Designing a nanobody against a bacterial plasmid stabilization system protein

The target, a bacterial plasmid stabilization system protein: MKWRIGYSKEADKFIQKHNIRIEVREEMKKFLIKMKGENVNIDLRKLSGEWKGYYRLRKGKLRIIFEVSKSERFLFVEKIDFRGDVYK

The starting nanobody, numbered sequentially along its chain: EVQLVESGGGLVQPGGSLRLSCAASGRPIRHITVAWFRQAPGQEREFVAGINRVDDSTLYADSVRGRFTNSRDNSKNTLYLQMNSLRAEDTAVYYCAAVTKFLGIDLSDPSSYAYWGQGTLVTVSS

Folding the sequences together gives this model.
């Protein structure tokens, strides 16, 4: 069973600007491994409240915010940024 | 769980303008696929305009393209339908609809949507 990864316009632009598509894809694959119950080293936080269904994953300065639909086998990357950068 | 409340309906003359609002709660509006439908007496629900959550693309029914503008205000968690150059055939109850899933959505199909508002009446009459 294959999972699909989608990207918001904002996330896709960030990926292209910084040329990090492989890095982001590898982190999403690590998340899928962890969801299967296997031990993998990721800095992951499940969000709650109005962000129910969203996760935040950190790798170095990279921060990825994404939503999971298990029934659709779909990961939707909503936002990507670098920690410590001044933006917005 | 998404709740939708429409407002802004009323009586307007042909050629006039009206702006409908759909206030969403339960989820941020940028995280749901949203659409406007309308239903005139004796007719089936008709797609008017929709915005897909995944790619932010907007689709308009041919009958309203160029006259209606669909937009979101994320800070107010509200979907708007600006209706210009109104005609008698635009008379209907207008409904806001939403769905949280990502894939396999036909924006124009009412069966794609899980959440519905109660509707707001628009009457275009001389």
């Amino acid at each position: 069973m294959k999972w699909r990864i989608g990207y918001s316009k904002e996330a896709d632009k960030f990926i292209q600007k910084h040329n990090i598509r492989i890095e982001v894809r590898e982190e999403m694959k690590k998340f899928l491994i962890k969801m299967k119950g296997e031990n993998v080293n990721i800095d992951l936080r499940k969000l709650s409240g109005e962000w129910k269904g969203y996760y935040r994953l950190r790798k170095g300065k990279l921060r990825i915010i994404f939503e999971v639909s298990k029934s659709e086998r779909f990961l939707f990357v909503e936002k990507i940024d670098f920690r410590g950068d001044v933006y917005k | 769980e998404v709740q939708l409340v429409e407002s802004g309906g009323g009586l307007v003359q042909p050629g006039g303008s009206l702006r409908l609002s759909c206030a969403a709660s339960g989820r941020p509006i940028r995280h749901i696929t949203v659409a406007w439908f309308r239903q005139a007496p004796g007719q089936e629900r008709e797609f008017v305009a929709g915005i897909n959550r995944v790619d932010d693309s907007t689709l308009y029914a041919d009958s309203v393209r160029g006259r209606f503008t669909n937009s979101r205000d994320n800070s107010k968690n509200t979907l708007y339908l600006q209706m210009n150059s109104l005609r008698a055939e635009d008379t209907a109850v207008y409904y806001c609809a939403a769905v949280t899933k990502f894939l396999g959505i036909d924006l124009s199909d009412p069966s794609s949507y899980a959440y519905w508002g109660q509707g707001t009446l628009v009457t275009v009459s001389s």

All structures and binding effects here come from computation rather than measurement.

1. With R53->K, does the binder become less sticky toward the target? Yes, it is predicted to be far less sticky. In the starting design, our reference, R53 of the binder's CDR2 loop forms a salt bridge with target E67. Lysine keeps the charge, yet no reliable bound arrangement emerges, which suggests that charge alone is not enough in this setting.

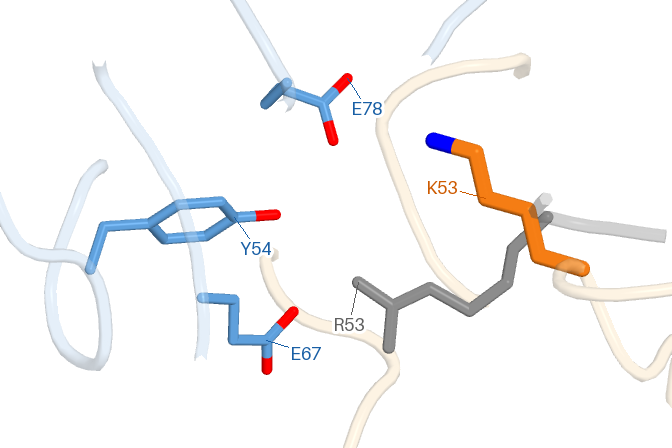
R53->K near target Y54, E67 and E78, with the old side chain gray, the new one orange and target residues blue. The close-ups each come from a single predicted structure, whose polar contacts are dashed; the text goes by what most predictions agree on, which may be fewer bonds.

2. Is it true that F102->L leaves binding unaffected? No, predicted binding drops sharply. In CDR3, F102 rests against target E67, S69, E72, F74 and F76 and makes a backbone hydrogen bond to E72. The leucine variant cannot be placed with confidence, so the starting design may depend on the ring's broad coverage.

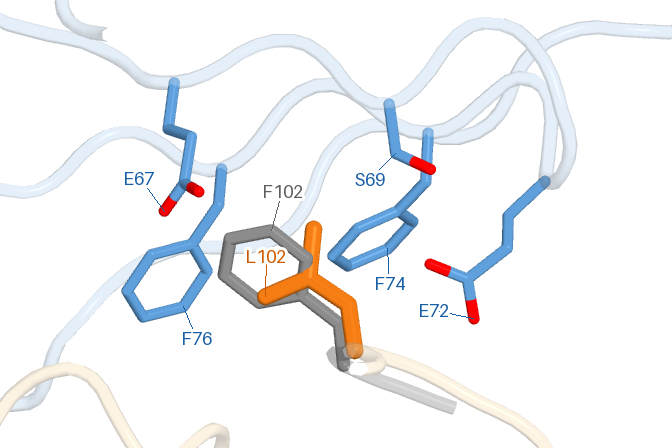
F102->L beside target E67, S69, E72, F74 and F76.

3. Is H31->R/T100->D/F102->L an improvement or a regression? A predicted regression. In the reference, H31 of CDR1 lies against target W51 and Y54 and hydrogen-bonds to Y54, while binder T100 has no lasting contact. The variant, which also gives up the F102 ring, has an uncertain placement, and no single mutation can be blamed.

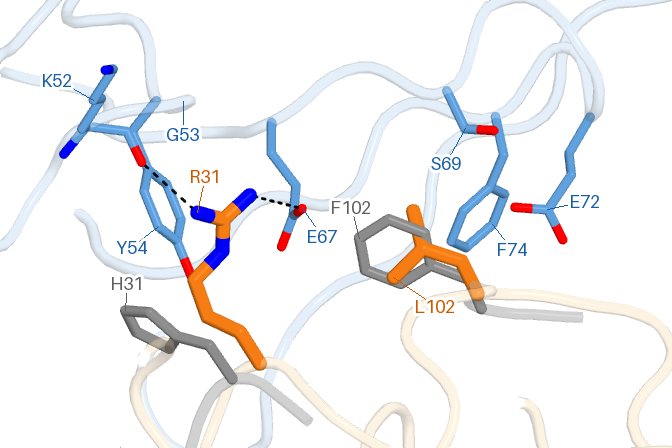
F102->L and H31->R, with target residues including Y54, E67 and F74.

4. Is complex formation favoured or disfavoured by H31->V/D55->Q/K101->R? Strongly disfavoured in the prediction. Binder D55 and K101 only graze target K9 and E72, respectively. Valine cannot supply the hydrogen bond that H31 makes to target Y54, but with three changes and no dependable pose, that is only a possible cause.

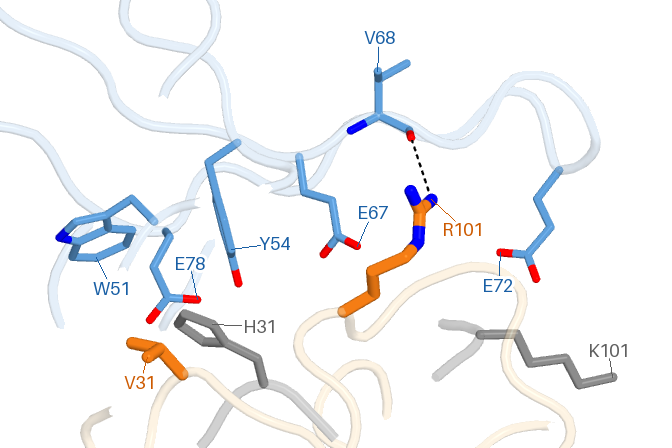
H31->V and K101->R, with target residues including W51, Y54 and E72.

5. Given H31->R alone, does the binder hold on more firmly? Yes, it is predicted to. Arginine gives up histidine's contact with target W51 but forms a salt bridge with E67, hydrogen-bonds to the K52 backbone and lies along G53 and Y54. Binder R30 also settles against target Y54. A long, positive side chain seems well suited to reaching the acid beside this aromatic patch. H31->R joins the reference.

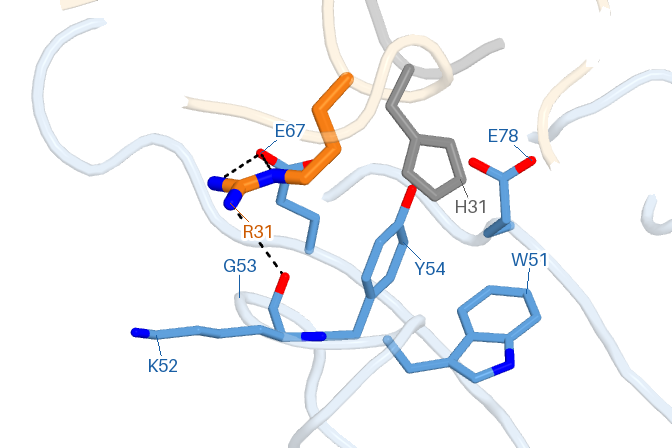
H31->R among target W51, K52, G53, Y54, E67 and E78.

6. With R31 in place, does F102->L make the binder less sticky? Yes, less sticky in the model. Leucine keeps target F74 and the backbone bond to E72 but loses the ring's other contacts. Binder R53 gains target Y54, F76 and E78, while binder R27 loses its salt bridge with E67. The gains apparently fail to cover the losses.

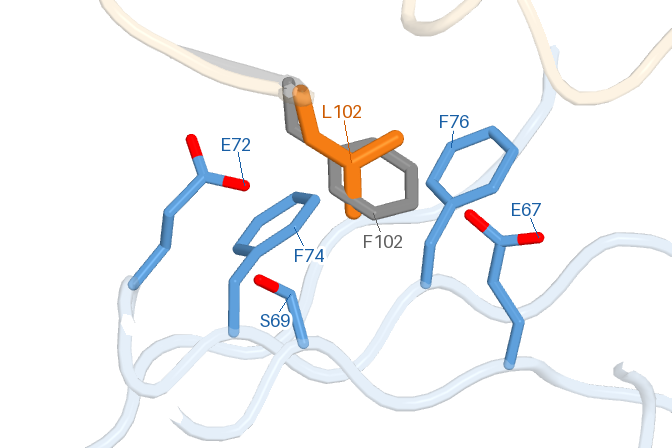
F102->L with target E67, S69, E72, F74 and F76.

7. Does L103->W leave binding unaffected? No, computed binding drops. Like leucine, tryptophan at this CDR3 position touches target E72 and F74 and makes a backbone hydrogen bond to E72. The larger ring finds no new partner, and binder V54 loses contact with target F76, perhaps because the bulk shifts the fit.

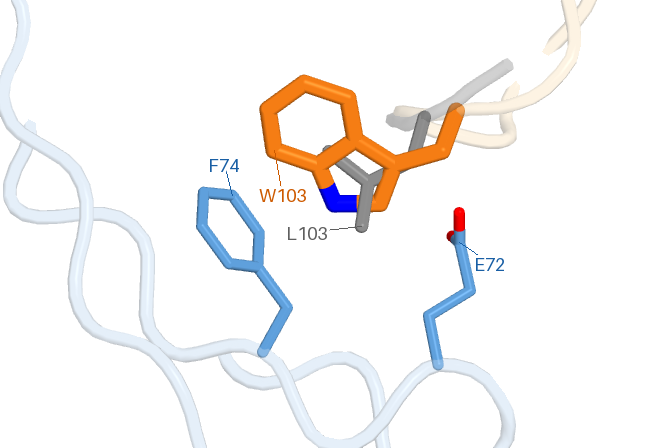
L103->W against target E72 and F74.

8. Is R30->S/K101->Y/F102->Y an improvement or a regression? A large predicted regression. Binder R30 holds target E50 through a salt bridge and a hydrogen bond to its backbone, and leans on W51 and Y54. Serine lacks that charge and reach, while tyrosine at 102 brings a hydroxyl toward the target's phenylalanines. Either could matter, but there is no trustworthy pose to inspect.

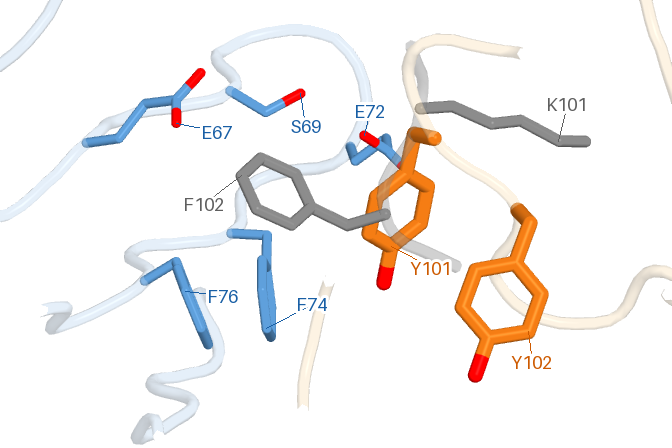
F102->Y and K101->Y laid onto the earlier design's pose, near target E72, F74 and F76.

9. Does R31->K/K101->R/L103->F favour or disfavour the complex? The model disfavours it. Binder K31 retains the salt bridge with target E67 but loses G53 and the bond to the K52 backbone, and binder R27 lets go of E67. Position 101 still only brushes target E72, while F103 adds contact with target R4. The thinner CDR1 network may be responsible, though the mutations are not tested separately.

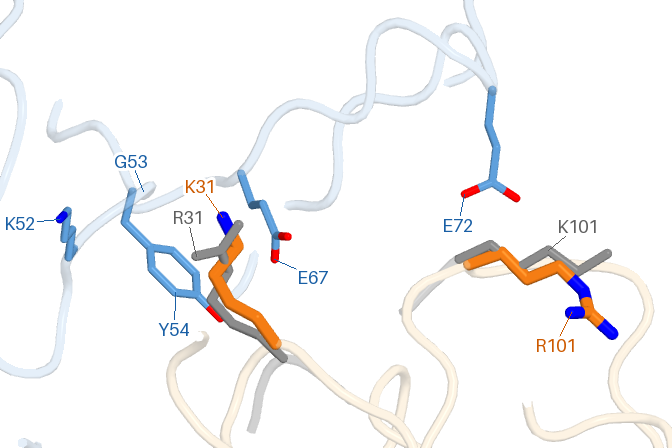
R31->K and K101->R with target K52, G53, Y54, E67 and E72.

10. Given R53->Y, does the binder grip more firmly? No, far less firmly by prediction. Tyrosine cannot replace the salt bridge from R53 to target E67, and no convincing complex emerges. This acidic part of the target probably needs a positive partner.

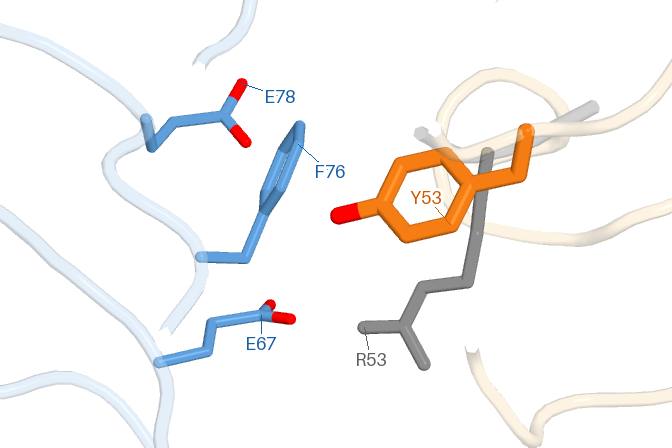
R53->Y near target E67, F76 and E78.

11. Does R30->T make the binder less sticky? Yes, it is expected to. Threonine keeps no steady contact where arginine engages target E50, W51 and Y54, and binder R31 also loses its packing against G53 and E67. R30 thus appears both to hold the target and to support its neighbour.

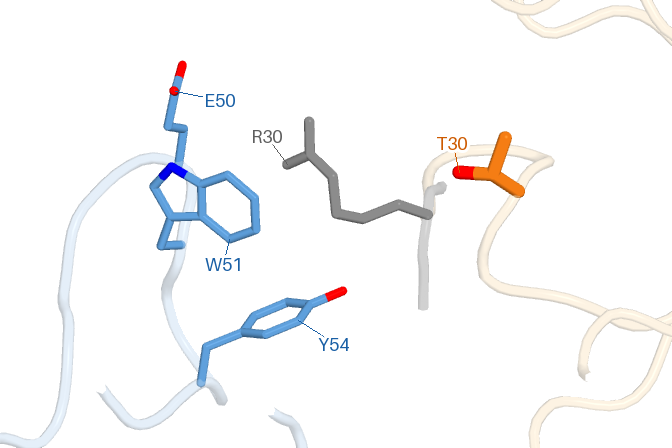
R30->T beside target E50, W51 and Y54.

12. Is it true that R53->K/F102->L leaves binding unaffected? No, predicted binding rises. Binder K53 forms salt bridges with both target E67 and E78, hydrogen-bonds to Y54 and rests on F76. L102 keeps target F74 and the backbone bond to E72, and binder V54 now reaches F74 too. In exchange, binder R27 loses E67 and R31 loses its bond to the target's K52 backbone. Each mutation fares poorly in its earlier solo trials, so they seem to depend on their surroundings. Arginine makes similar contacts in trial 6, however, so contacts alone do not explain lysine's advantage. Both mutations enter the reference.

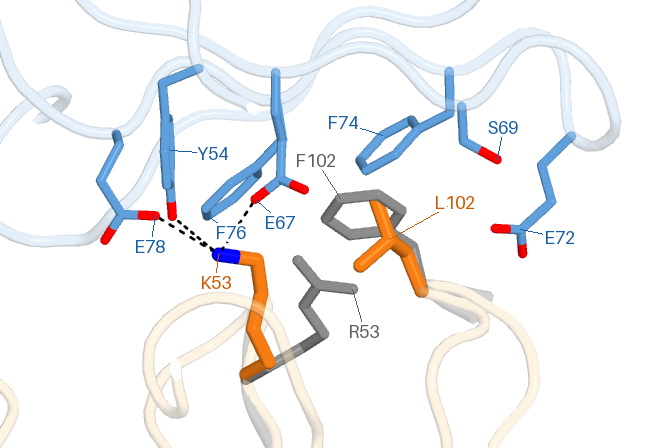
F102->L and R53->K, with target residues including Y54, E67, F74, F76 and E78.

13. Is I32->L/D55->S/D56->E an improvement or a regression? A predicted improvement. Binder position 32 still has no steady contact, and 55 still only skims target K9. Unlike D56, however, E56 lies against target S8 and K9 and hydrogen-bonds to the K9 backbone. Glutamate's extra length is a plausible explanation, though no variant isolates it. All three mutations are carried forward.

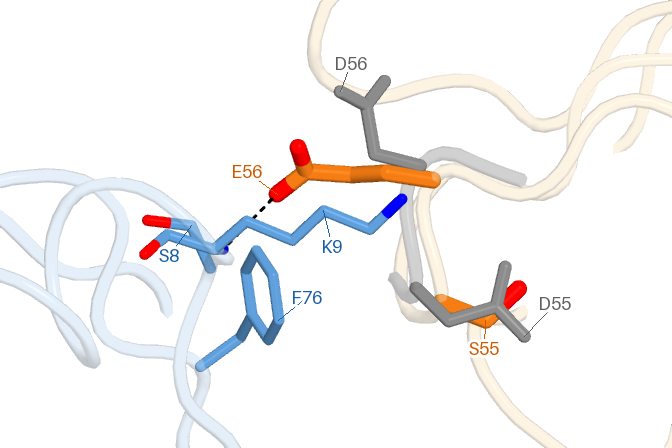
D56->E and D55->S near target S8, K9 and F76.

14. Is complex formation favoured or disfavoured by R30->S/V54->I/E56->G? Heavily disfavoured, as computed. The binder loses the arginine that pairs with target E50 and the glutamate that reaches S8 and K9, while the valine against F74 and F76 becomes a bulkier residue. The variant has no clear placement, and these effects cannot be separated.

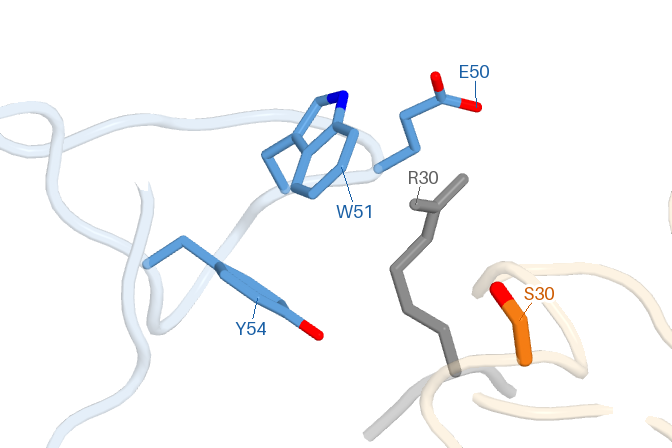
R30->S beside target E50, W51 and Y54.

15. With R31->S/K101->P/L103->Y, does the binder hold on more firmly? No, the predicted hold is far weaker. Serine cannot reproduce the salt bridge from R31 to target E67, proline may distort the CDR3 backbone that bonds to target E72, and tyrosine adds bulk beside target F74. Without a reliable pose, each remains conjecture.

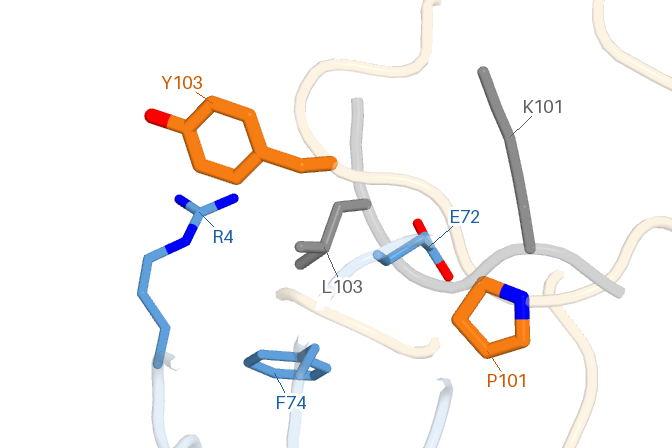
L103->Y and K101->P laid onto the earlier design's pose, near target R4, E72 and F74.

16. Does V54->Q/S55->D/L102->G make the binder less sticky? Yes, much less in the prediction. Binder V54 covers target F74 and F76, L102 also meets F74, and S55 hardly reaches K9. Polar glutamine and a glycine with no side chain would plausibly leave those rings poorly covered, although the model settles on no arrangement that could show this.

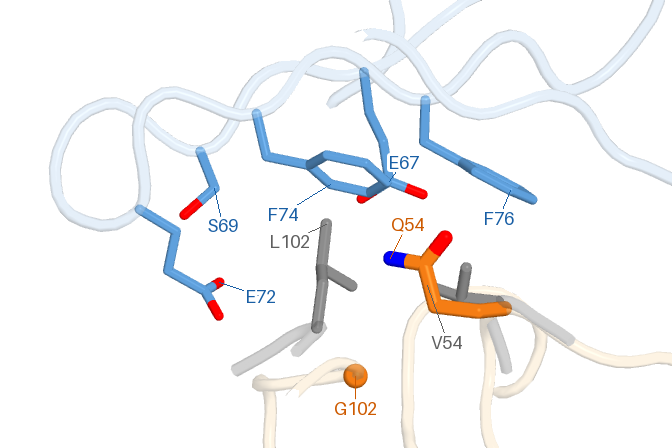
L102->G and V54->Q laid onto the earlier design's pose, near target E72, F74 and F76.

17. Is binding unaffected by R31->A/S55->F/L103->I? No, it is predicted to fall steeply. Binder A31 still touches target Y54 but loses G53 and the E67 salt bridge. F55 only grazes target K9, I103 preserves leucine's contacts, and L102 gains contact with target E67. The missing charge pair is the likeliest cause, though the other mutations may contribute.

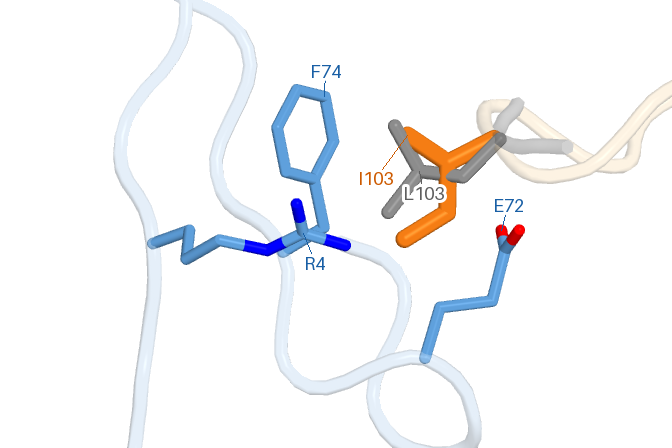
L103->I with target R4, E72 and F74.

18. Is L103->D an improvement or a regression? A severe regression in predicted binding. Leucine lies against target E72 and F74, so aspartate would put a negative charge beside another acid and a nonpolar ring. That mismatch probably explains why no credible complex appears.

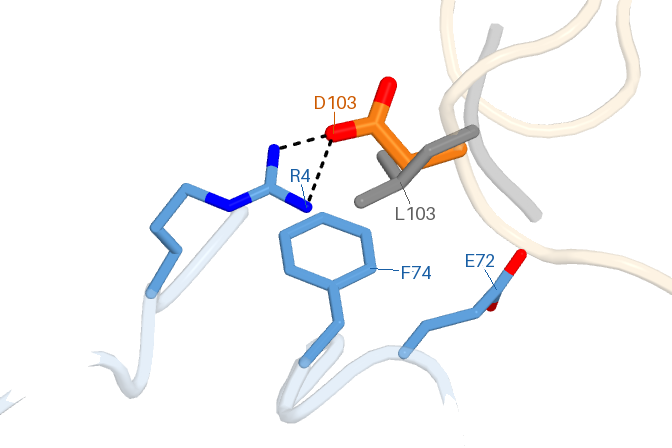
L103->D with target R4, E72 and F74.

19. Does R31->I favour or disfavour the complex? The prediction disfavours it. Isoleucine touches target W51, Y54 and E78 but cannot pair with E67, and the CDR1 contacts rearrange. Binder R27 bonds to the backbones of target E50 and K52, P28 moves from target K52 to W51, and R30 loses its E50 salt bridge and Y54 contact. Nonpolar packing seems a poor substitute for the charge pairs.

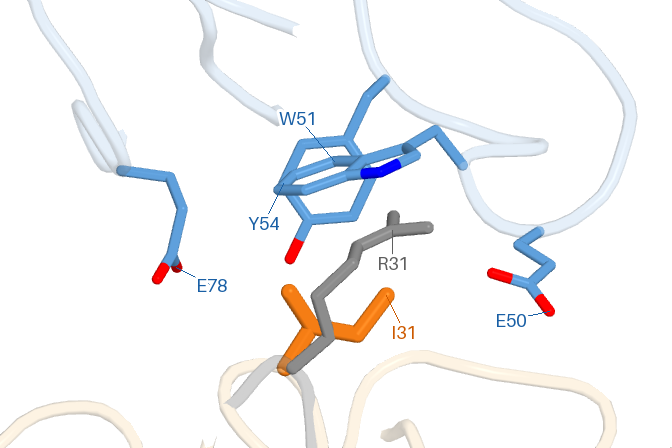
R31->I, with the old binder laid onto the new pose, near target E50, W51, Y54 and E78.

The best design is that of trial 13, which carries H31->R/I32->L/R53->K/D55->S/D56->E/F102->L and is predicted to bind far better than the start, with a confidently modelled interface.

Its sequence: EVQLVESGGGLVQPGGSLRLSCAASGRPIRRLTVAWFRQAPGQEREFVAGINKVSESTLYADSVRGRFTNSRDNSKNTLYLQMNSLRAEDTAVYYCAAVTKLLGIDLSDPSSYAYWGQGTLVTVSS

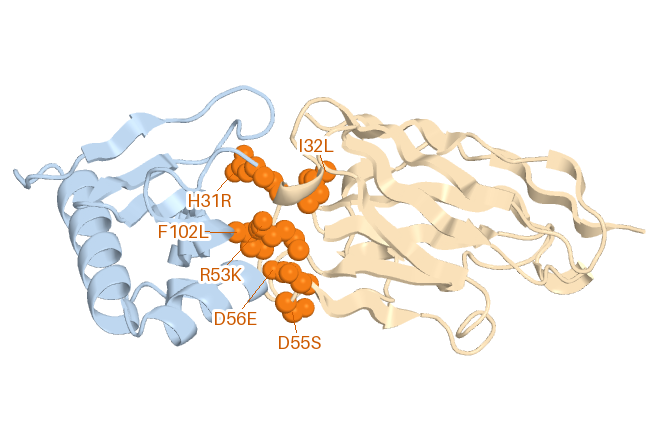
The whole final complex, with the target pale blue, the binder pale orange and side chains that differ from the start as orange spheres.

What, then, does this target want from a binder? The predictions favour long, positive side chains facing its acids: binder R30 at target E50, R31 at E67, and K53 between E67 and E78, all also touching target Y54. Lysine at 53 is favoured in the company of R31 and L102, so these positions are best judged together.

Over target F74 and F76, the predictions favour moderately sized nonpolar residues. Binder V54 covers both rings, while L102 and L103 meet F74 and make backbone hydrogen bonds to target E72. At the edge, binder E56 reaches target S8 and K9, though its benefit is seen only alongside L32 and S55. The changes to avoid are short or uncharged replacements for the arginines at 30 and 31, tyrosine at 53, and either tryptophan's bulk or a negative charge at 103.